# Side-chain substitutions in a minibinder against ribosomal protein L20

The target is archaeal 50S ribosomal protein L20, or possibly one domain of it: MVTPSSKSYFRVVDKSHRKYSAALKRARSRQAAMNLYWRHKREHEALLRRHLREEMVDLNLIKKKFK

The starting design is a 94-residue minibinder: GREETFDAVEAVSRAPDGEAARRPWRVVARAFAPWARRLLREVGLDPSDEDIEESYDESFEALVRSGRFPHQKIGAALMSAQVRLYLKVLRRLS

This is the structural model for those sequences.
Amino acid sequence: MVTPSSKSYFRVVDKSHRKYSAALKRARSRQAAMNLYWRHKREHEALLRRHLREEMVDLNLIKKKFK
Amino acid sequence: GREETFDAVEAVSRAPDGEAARRPWRVVARAFAPWARRLLREVGLDPSDEDIEESYDESFEALVRSGRFPHQKIGAALMSAQVRLYLKVLRRLS
């Protein structure tokens, strides 16, 4: 199932991954690469948390319409 | 910890094929599973261990089919597994 919220989420996630990929190419140490990886992971977690909340709102609205 | 998980990500990125990538992928997926479970619980969803394992396995197979495992693709696959997981749980509720 692909919703409008999902399409927007995937677009933002793709941008985040491209930013991470570019930054990783410039990393000059293992520690720098690790820091970038975990920062990117935290960024994605925030995006997913927002997306999940939006999906649950949409689902609740759908349920109300069918009452 | 964080170093062990990152070492596993590097091991996936250097694997010559999917068979070699599977074991380090499982290490990464297990490290991510608690985060996945916590996020779903924040919105009232309670994934089973089987749901989590299946979603990560499905995302891994998609990664293998793409043919390459750069860090970006591995990251995308891990996050795609999270989306697969929440959709799987939502379908049970609908």

The site on the target is helical. One stretch is rich in rings, with His17, Tyr37, Trp38, His40 and His44 near Lys41. Farther along, the hydrophobic Leu48, Leu52 and Met56 lie among the charged Glu45, Arg49 and Arg53.

All structures and binding outcomes here are computed, and none is measured. Each variant is built on the running best and ranked against it, beginning with the starting design, which cannot be placed reliably on the target.

## Helix 1, the loop and helix 4

With Asp7→Tyr in helix 1 and Tyr86→Leu in helix 4, the binder is predicted to underperform the running best. One substitution removes a negative charge and the other an aromatic ring. Neither design has a dependable pose, and the cost cannot be assigned to either position.

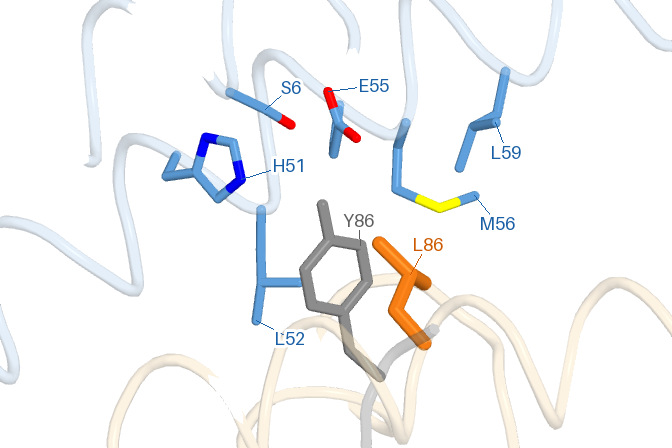
Binder Tyr86→Leu, with the old side chain in gray, the new one in orange, and target residues including Leu52, Glu55 and Met56 in blue. The close-ups each come from a single predicted structure, whose polar contacts are dashed; only those that persist from model to model count as bonds in the text.

One would expect the Leu45→Phe variant to bind about as tightly as the running best. This loop position stays hydrophobic while gaining a ring, but the binder's placement remains uncertain, leaving no contacts to interpret. Leucine stays.

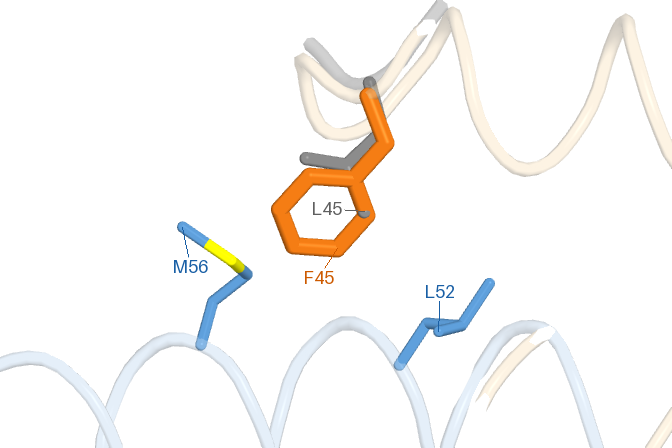
Binder Leu45→Phe beside target Leu52 and Met56.

In silico, the Arg2→Asp variant's affinity is on par with the running best. Reversing this charge at the start of helix 1 does not settle the binder on the target, and the substitution is set aside.

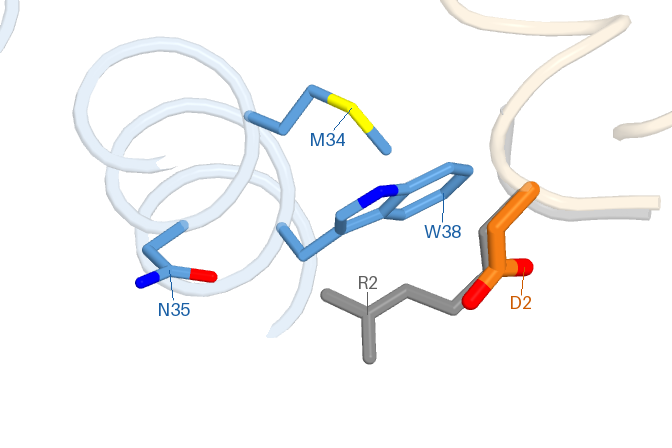
Binder Arg2→Asp with target Met34, Asn35 and Trp38.

The next substitution is Phe6→Ala, also in helix 1, and the predicted outcome is a decline in binding. Cutting the ring back to a methyl group may remove useful hydrophobic surface, though neither model is firm enough to show where. The starting design remains the running best.

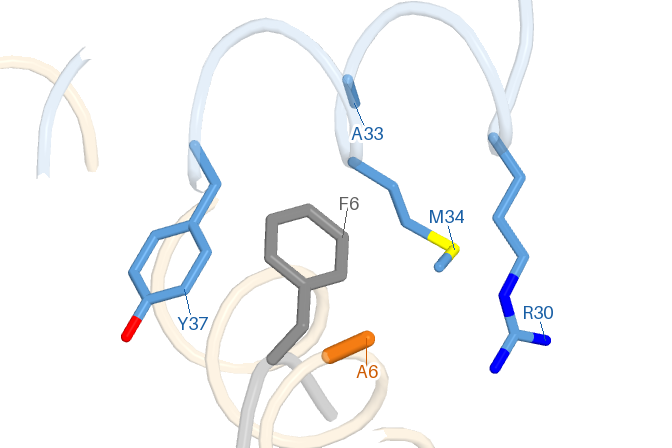
Binder Phe6→Ala with target Arg30, Ala33, Met34 and Tyr37.

## The face of helix 2

Assessed computationally, Val43→Leu in helix 2 outperforms the running best. The binder now takes a well-defined position, with Leu43 against target Leu52, Arg53 and Met56. Leucine reaches one carbon farther than valine, plausibly enough to meet this patch, where even the arginine offers a nonpolar stem. Leu43 is carried forward.

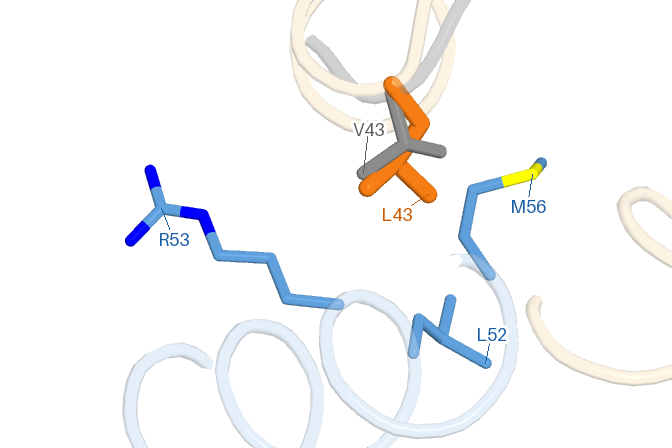
Binder Val43→Leu with target Leu52, Arg53 and Met56.

With Leu43→Gln in place, the modelled binder appears to underperform the running best. Leucine's packing against target Leu52, Arg53 and Met56 gives way to an uncertain pose. Glutamine has comparable reach but ends in a polar amide, which suggests that the position needs hydrophobic character as well as length. Leu43 stays.

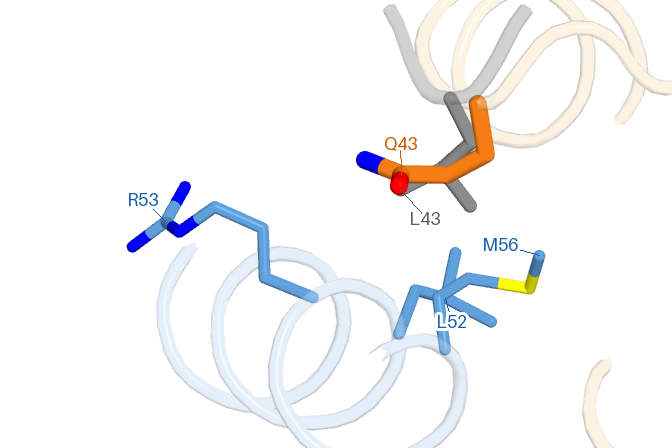
Binder Leu43→Gln with target Leu52, Arg53 and Met56.

One would expect the Phe32→Asp variant to bind more tightly than the running best. The phenylalanine lies against target Trp38 and Lys41, whereas the aspartate forms a salt bridge with Lys41. There are costs: Asp32 sits near the like charge of target Glu45, binder Trp35 loses its hydrogen bond to that glutamate, and binder Tyr86 leaves target Glu55. The ion pair apparently outweighs these, and Asp32 joins the running best.

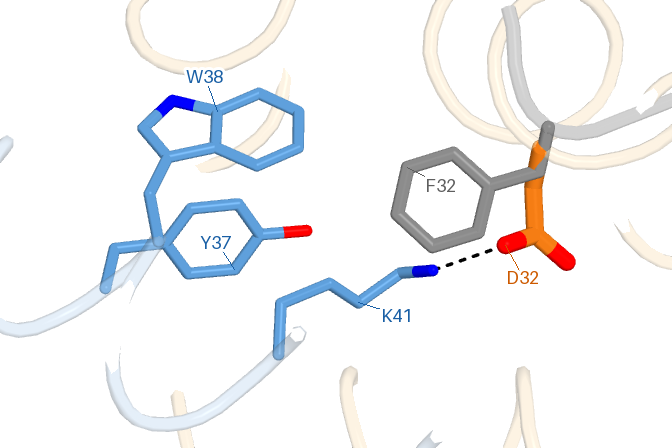
Binder Phe32→Asp with target Tyr37, Trp38 and Lys41.

In silico, the affinity of the variant combining Trp35→Val and Leu39→Tyr falls far below that of the running best. Binder Trp35 covers target Glu45 and Leu48, while valine reaches only Glu45. Binder Leu39 touches target Leu48, Arg49 and Leu52; tyrosine keeps Arg49 and hydrogen-bonds to Glu45, but gives up the leucines. Binder Tyr86 also regains target Glu55. Lost hydrophobic packing is a likely cause, although the two substitutions cannot be separated, and neither is kept.

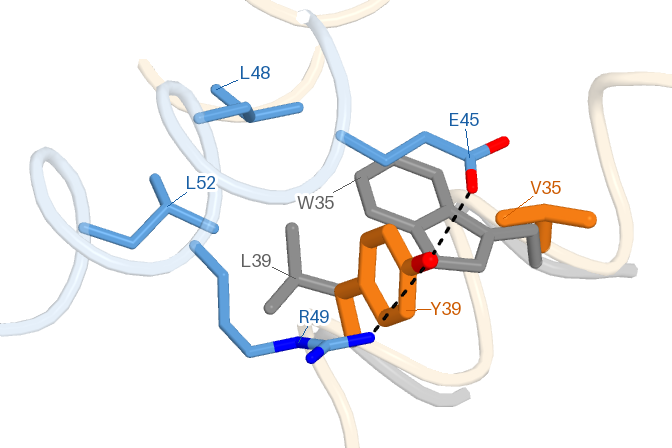
Binder Trp35→Val and Leu39→Tyr with target Glu45, Leu48, Arg49 and Leu52.

The binder next receives Leu39→Lys alone, and the predicted outcome is a large decline. The complex can no longer be modelled with confidence. Judging from where leucine sits, lysine would bring a positive charge close to target Arg49 and into the nonpolar surroundings of Leu48 and Leu52, both probably unfavorable. Leu39 is retained.

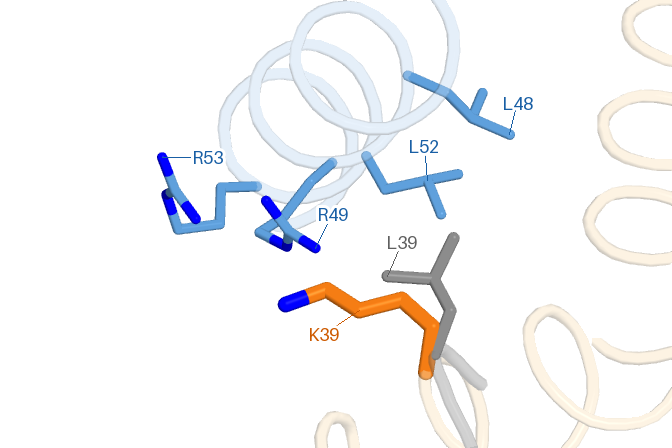
Binder Leu39→Lys with target Leu48, Arg49, Leu52 and Arg53.

## Helix 4 and the surroundings of target Lys41

Assessed in the model, Gly75→Ile in helix 4 outperforms the running best. Glycine only grazes target His17 and His44, while isoleucine nestles among His17, Tyr37, His40, Lys41 and His44. It seems to fill a vacant hollow, and replacing a flexible glycine may also steady the helix.

The interface adjusts around it. Binder Glu42 gains a salt bridge to target Arg53, binder Gln72 meets target Tyr20, and binder Met79 trades target Tyr9 for Glu45, while binder Trp35 slips off target Leu48. Ile75 is carried forward.

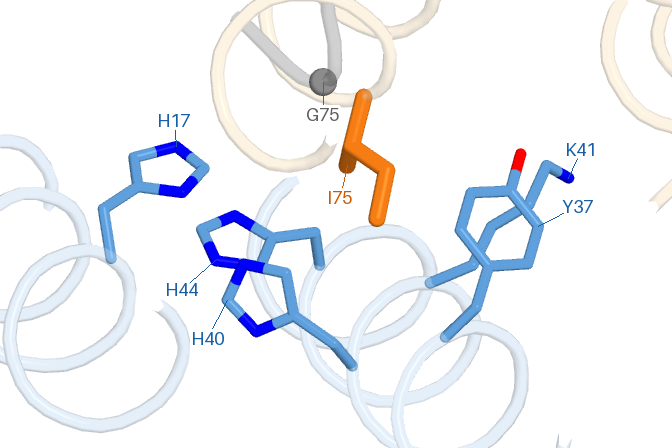
Binder Gly75→Ile with target His17, Tyr37, His40, Lys41 and His44.

With Leu43→Arg and Ile75→Phe in place, the binder is predicted to fall far short of the running best. Arg43 still lies against target Leu52 and Arg53, but it brings a positive charge near Arg53, whose salt bridge with binder Glu42 disappears. Phe75 keeps most of isoleucine's neighbors, exchanging target His44 for Tyr20. Among other shifts, binder Gln72 loses target Tyr20 and binder Leu78 loses target Lys41. Charge repulsion, an oversized ring or both could be responsible, and the pair is dropped.

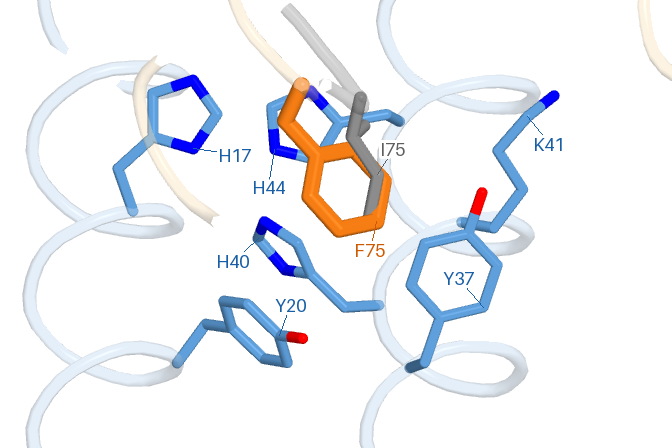
Binder Ile75→Phe with target His17, Tyr20, Tyr37, His40, Lys41 and His44.

One would expect the Gln72→Trp variant to bind more tightly than the running best. At this helix 4 position, both side chains touch target His17 and Tyr20, so a change of partners does not explain the gain. The broad, rigid indole may simply cover those rings better than a flexible amide does. Trp72 is kept.

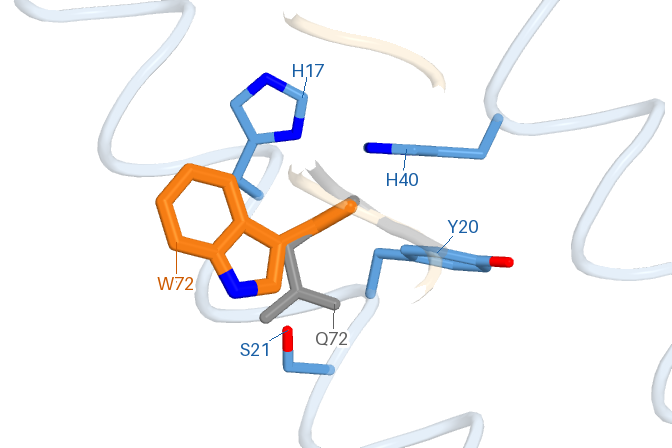
Binder Gln72→Trp with target His17, Tyr20, Ser21 and His40.

In silico, the Asp32→Leu variant's affinity declines relative to the running best. The salt bridge from helix 2 to target Lys41 is gone, and leucine makes only glancing contact with Lys41 and Glu45. Binder Trp35, Leu39 and Leu78 also lose contact with target Arg49, Leu48 and Lys41, respectively. Aspartate has now ranked above both phenylalanine and leucine, which points to charge pairing as its contribution. It stays.

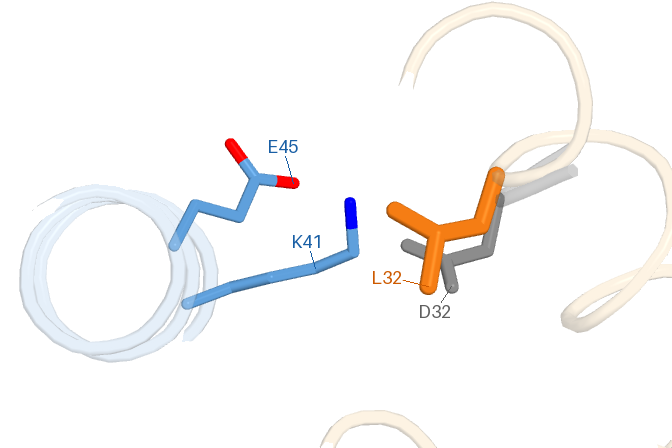
Binder Asp32→Leu beside target Lys41 and Glu45.

Back on helix 4, the substitution is Ile75→Glu, and the computed outcome is weaker binding. Glutamate keeps target Tyr37, His40, Lys41 and His44 as neighbors and adds hydrogen bonds to His40 and His44, but loses His17. Binder Met79 moves from target Glu45 and Leu48 to Tyr9, and binder Trp35 from target Arg49 to Leu48. The hydrogen bonds probably fail to repay the cost of stripping water from a carboxylate, even with a lysine nearby. Ile75 remains.

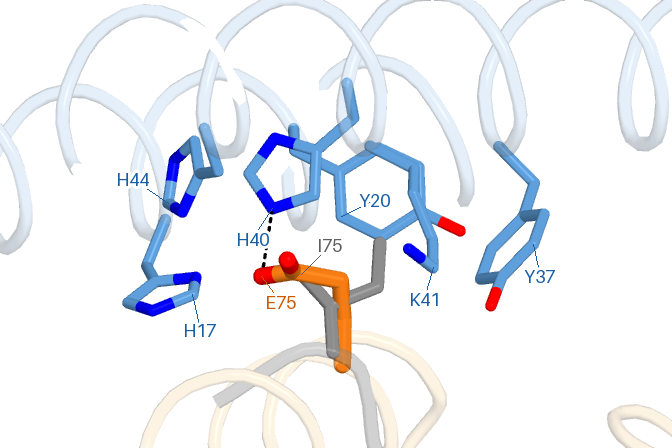
Binder Ile75→Glu with target residues including Tyr37, His40, Lys41 and His44.

## Contacts with target Trp38, Leu48 and Arg49

Assessed together, Arg2→Asp and Gln82→Val give a binder predicted to outperform the running best. Residue 2 rests against target Trp38 and makes a backbone hydrogen bond to it with either side chain. Residue 82, in helix 4, likewise touches target Leu48 before and after. Elsewhere, binder His71 shifts from target Tyr20 to Tyr37, while binder Trp35 and Leu39 lose target Arg49 and Leu48, respectively.

Valine is chemically the more natural partner for a leucine, and Arg2→Asp alone made little difference earlier. That comparison used a binder without a settled pose, however, and Gln82→Val is never tried alone, so the credit remains uncertain. Both are carried forward.

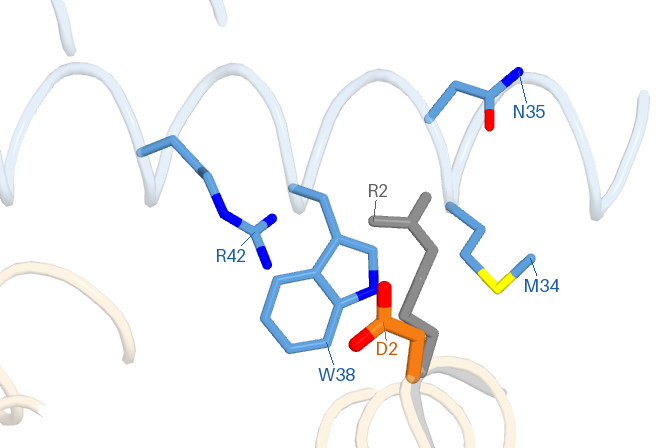
Binder Arg2→Asp with target Met34, Asn35, Trp38 and Arg42.

With Glu42→Phe in helix 2, the modelled binder appears to match the running best. Glutamate forms salt bridges with target Arg49 and Arg53, whereas phenylalanine lies against the same arginines, and binder Leu39 recovers target Leu48. Aromatic rings pack well on arginine, so the added contact may roughly offset the lost ion pairs. Glu42 is retained.

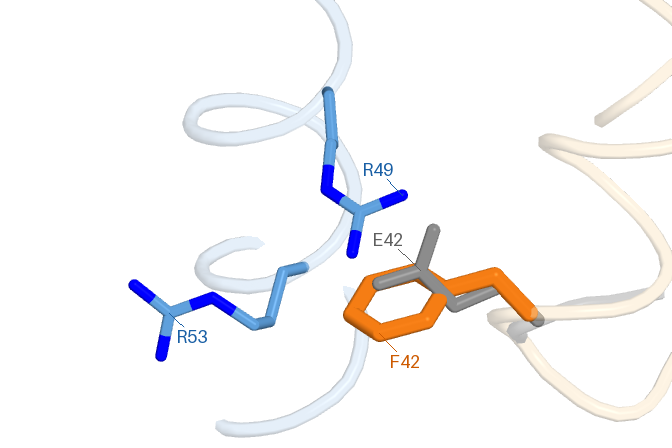
Binder Glu42→Phe beside target Arg49 and Arg53.

## The whole interface

The best design overall carries Arg2→Asp, Phe32→Asp, Val43→Leu, Gln72→Trp, Gly75→Ile and Gln82→Val. It ranks far above the starting design in predicted binding, and its interface is modelled with confidence.

Its sequence is: GDEETFDAVEAVSRAPDGEAARRPWRVVARADAPWARRLLRELGLDPSDEDIEESYDESFEALVRSGRFPHWKIIAALMSAVVRLYLKVLRRLS

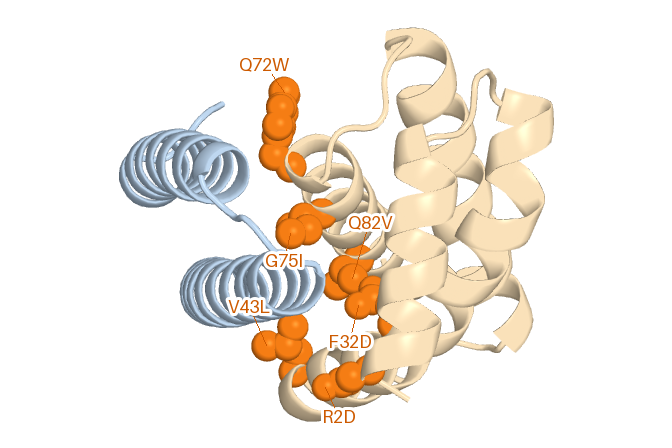
The final complex, with the target in pale blue, the binder in pale orange, and side chains that differ from the start as orange spheres.

On the binder's helix 4, the predictions favor well-fitted hydrophobic side chains. Isoleucine at 75, among the target's histidines, Tyr37 and Lys41, is preferred to glycine or glutamate, and tryptophan at 72, against target His17, is preferred to glutamine. Binder Met79, Val82 and Val83 gather around target Leu48, and binder Tyr86 covers target Leu52 and Met56.

On helix 2, they favor aspartate at 32 to pair with target Lys41, leucine at 39 beside target Arg49, and leucine at 43 against target Leu52 and Arg53. Position 42 accepts either glutamate or phenylalanine. On helix 1, residue 2 holds target Trp38, Asp7 pairs with target Arg30, and Phe6 spreads across target Arg30, Ala33, Met34 and Tyr37, which may explain why the ring is preferred to alanine.

The predictions argue against lysine at 39, glutamine or the shorter valine at 43, and hydrophobic replacements for Asp32. They also disfavor three binder combinations whose members were not tested separately: Tyr7 with Leu86, Val35 with Tyr39, and Arg43 with Phe75. Overall, they favor keeping the target's leucines and rings covered with nonpolar side chains, since the variants that gain hydrogen bonds at 39 or 75 while giving up such packing rank lower.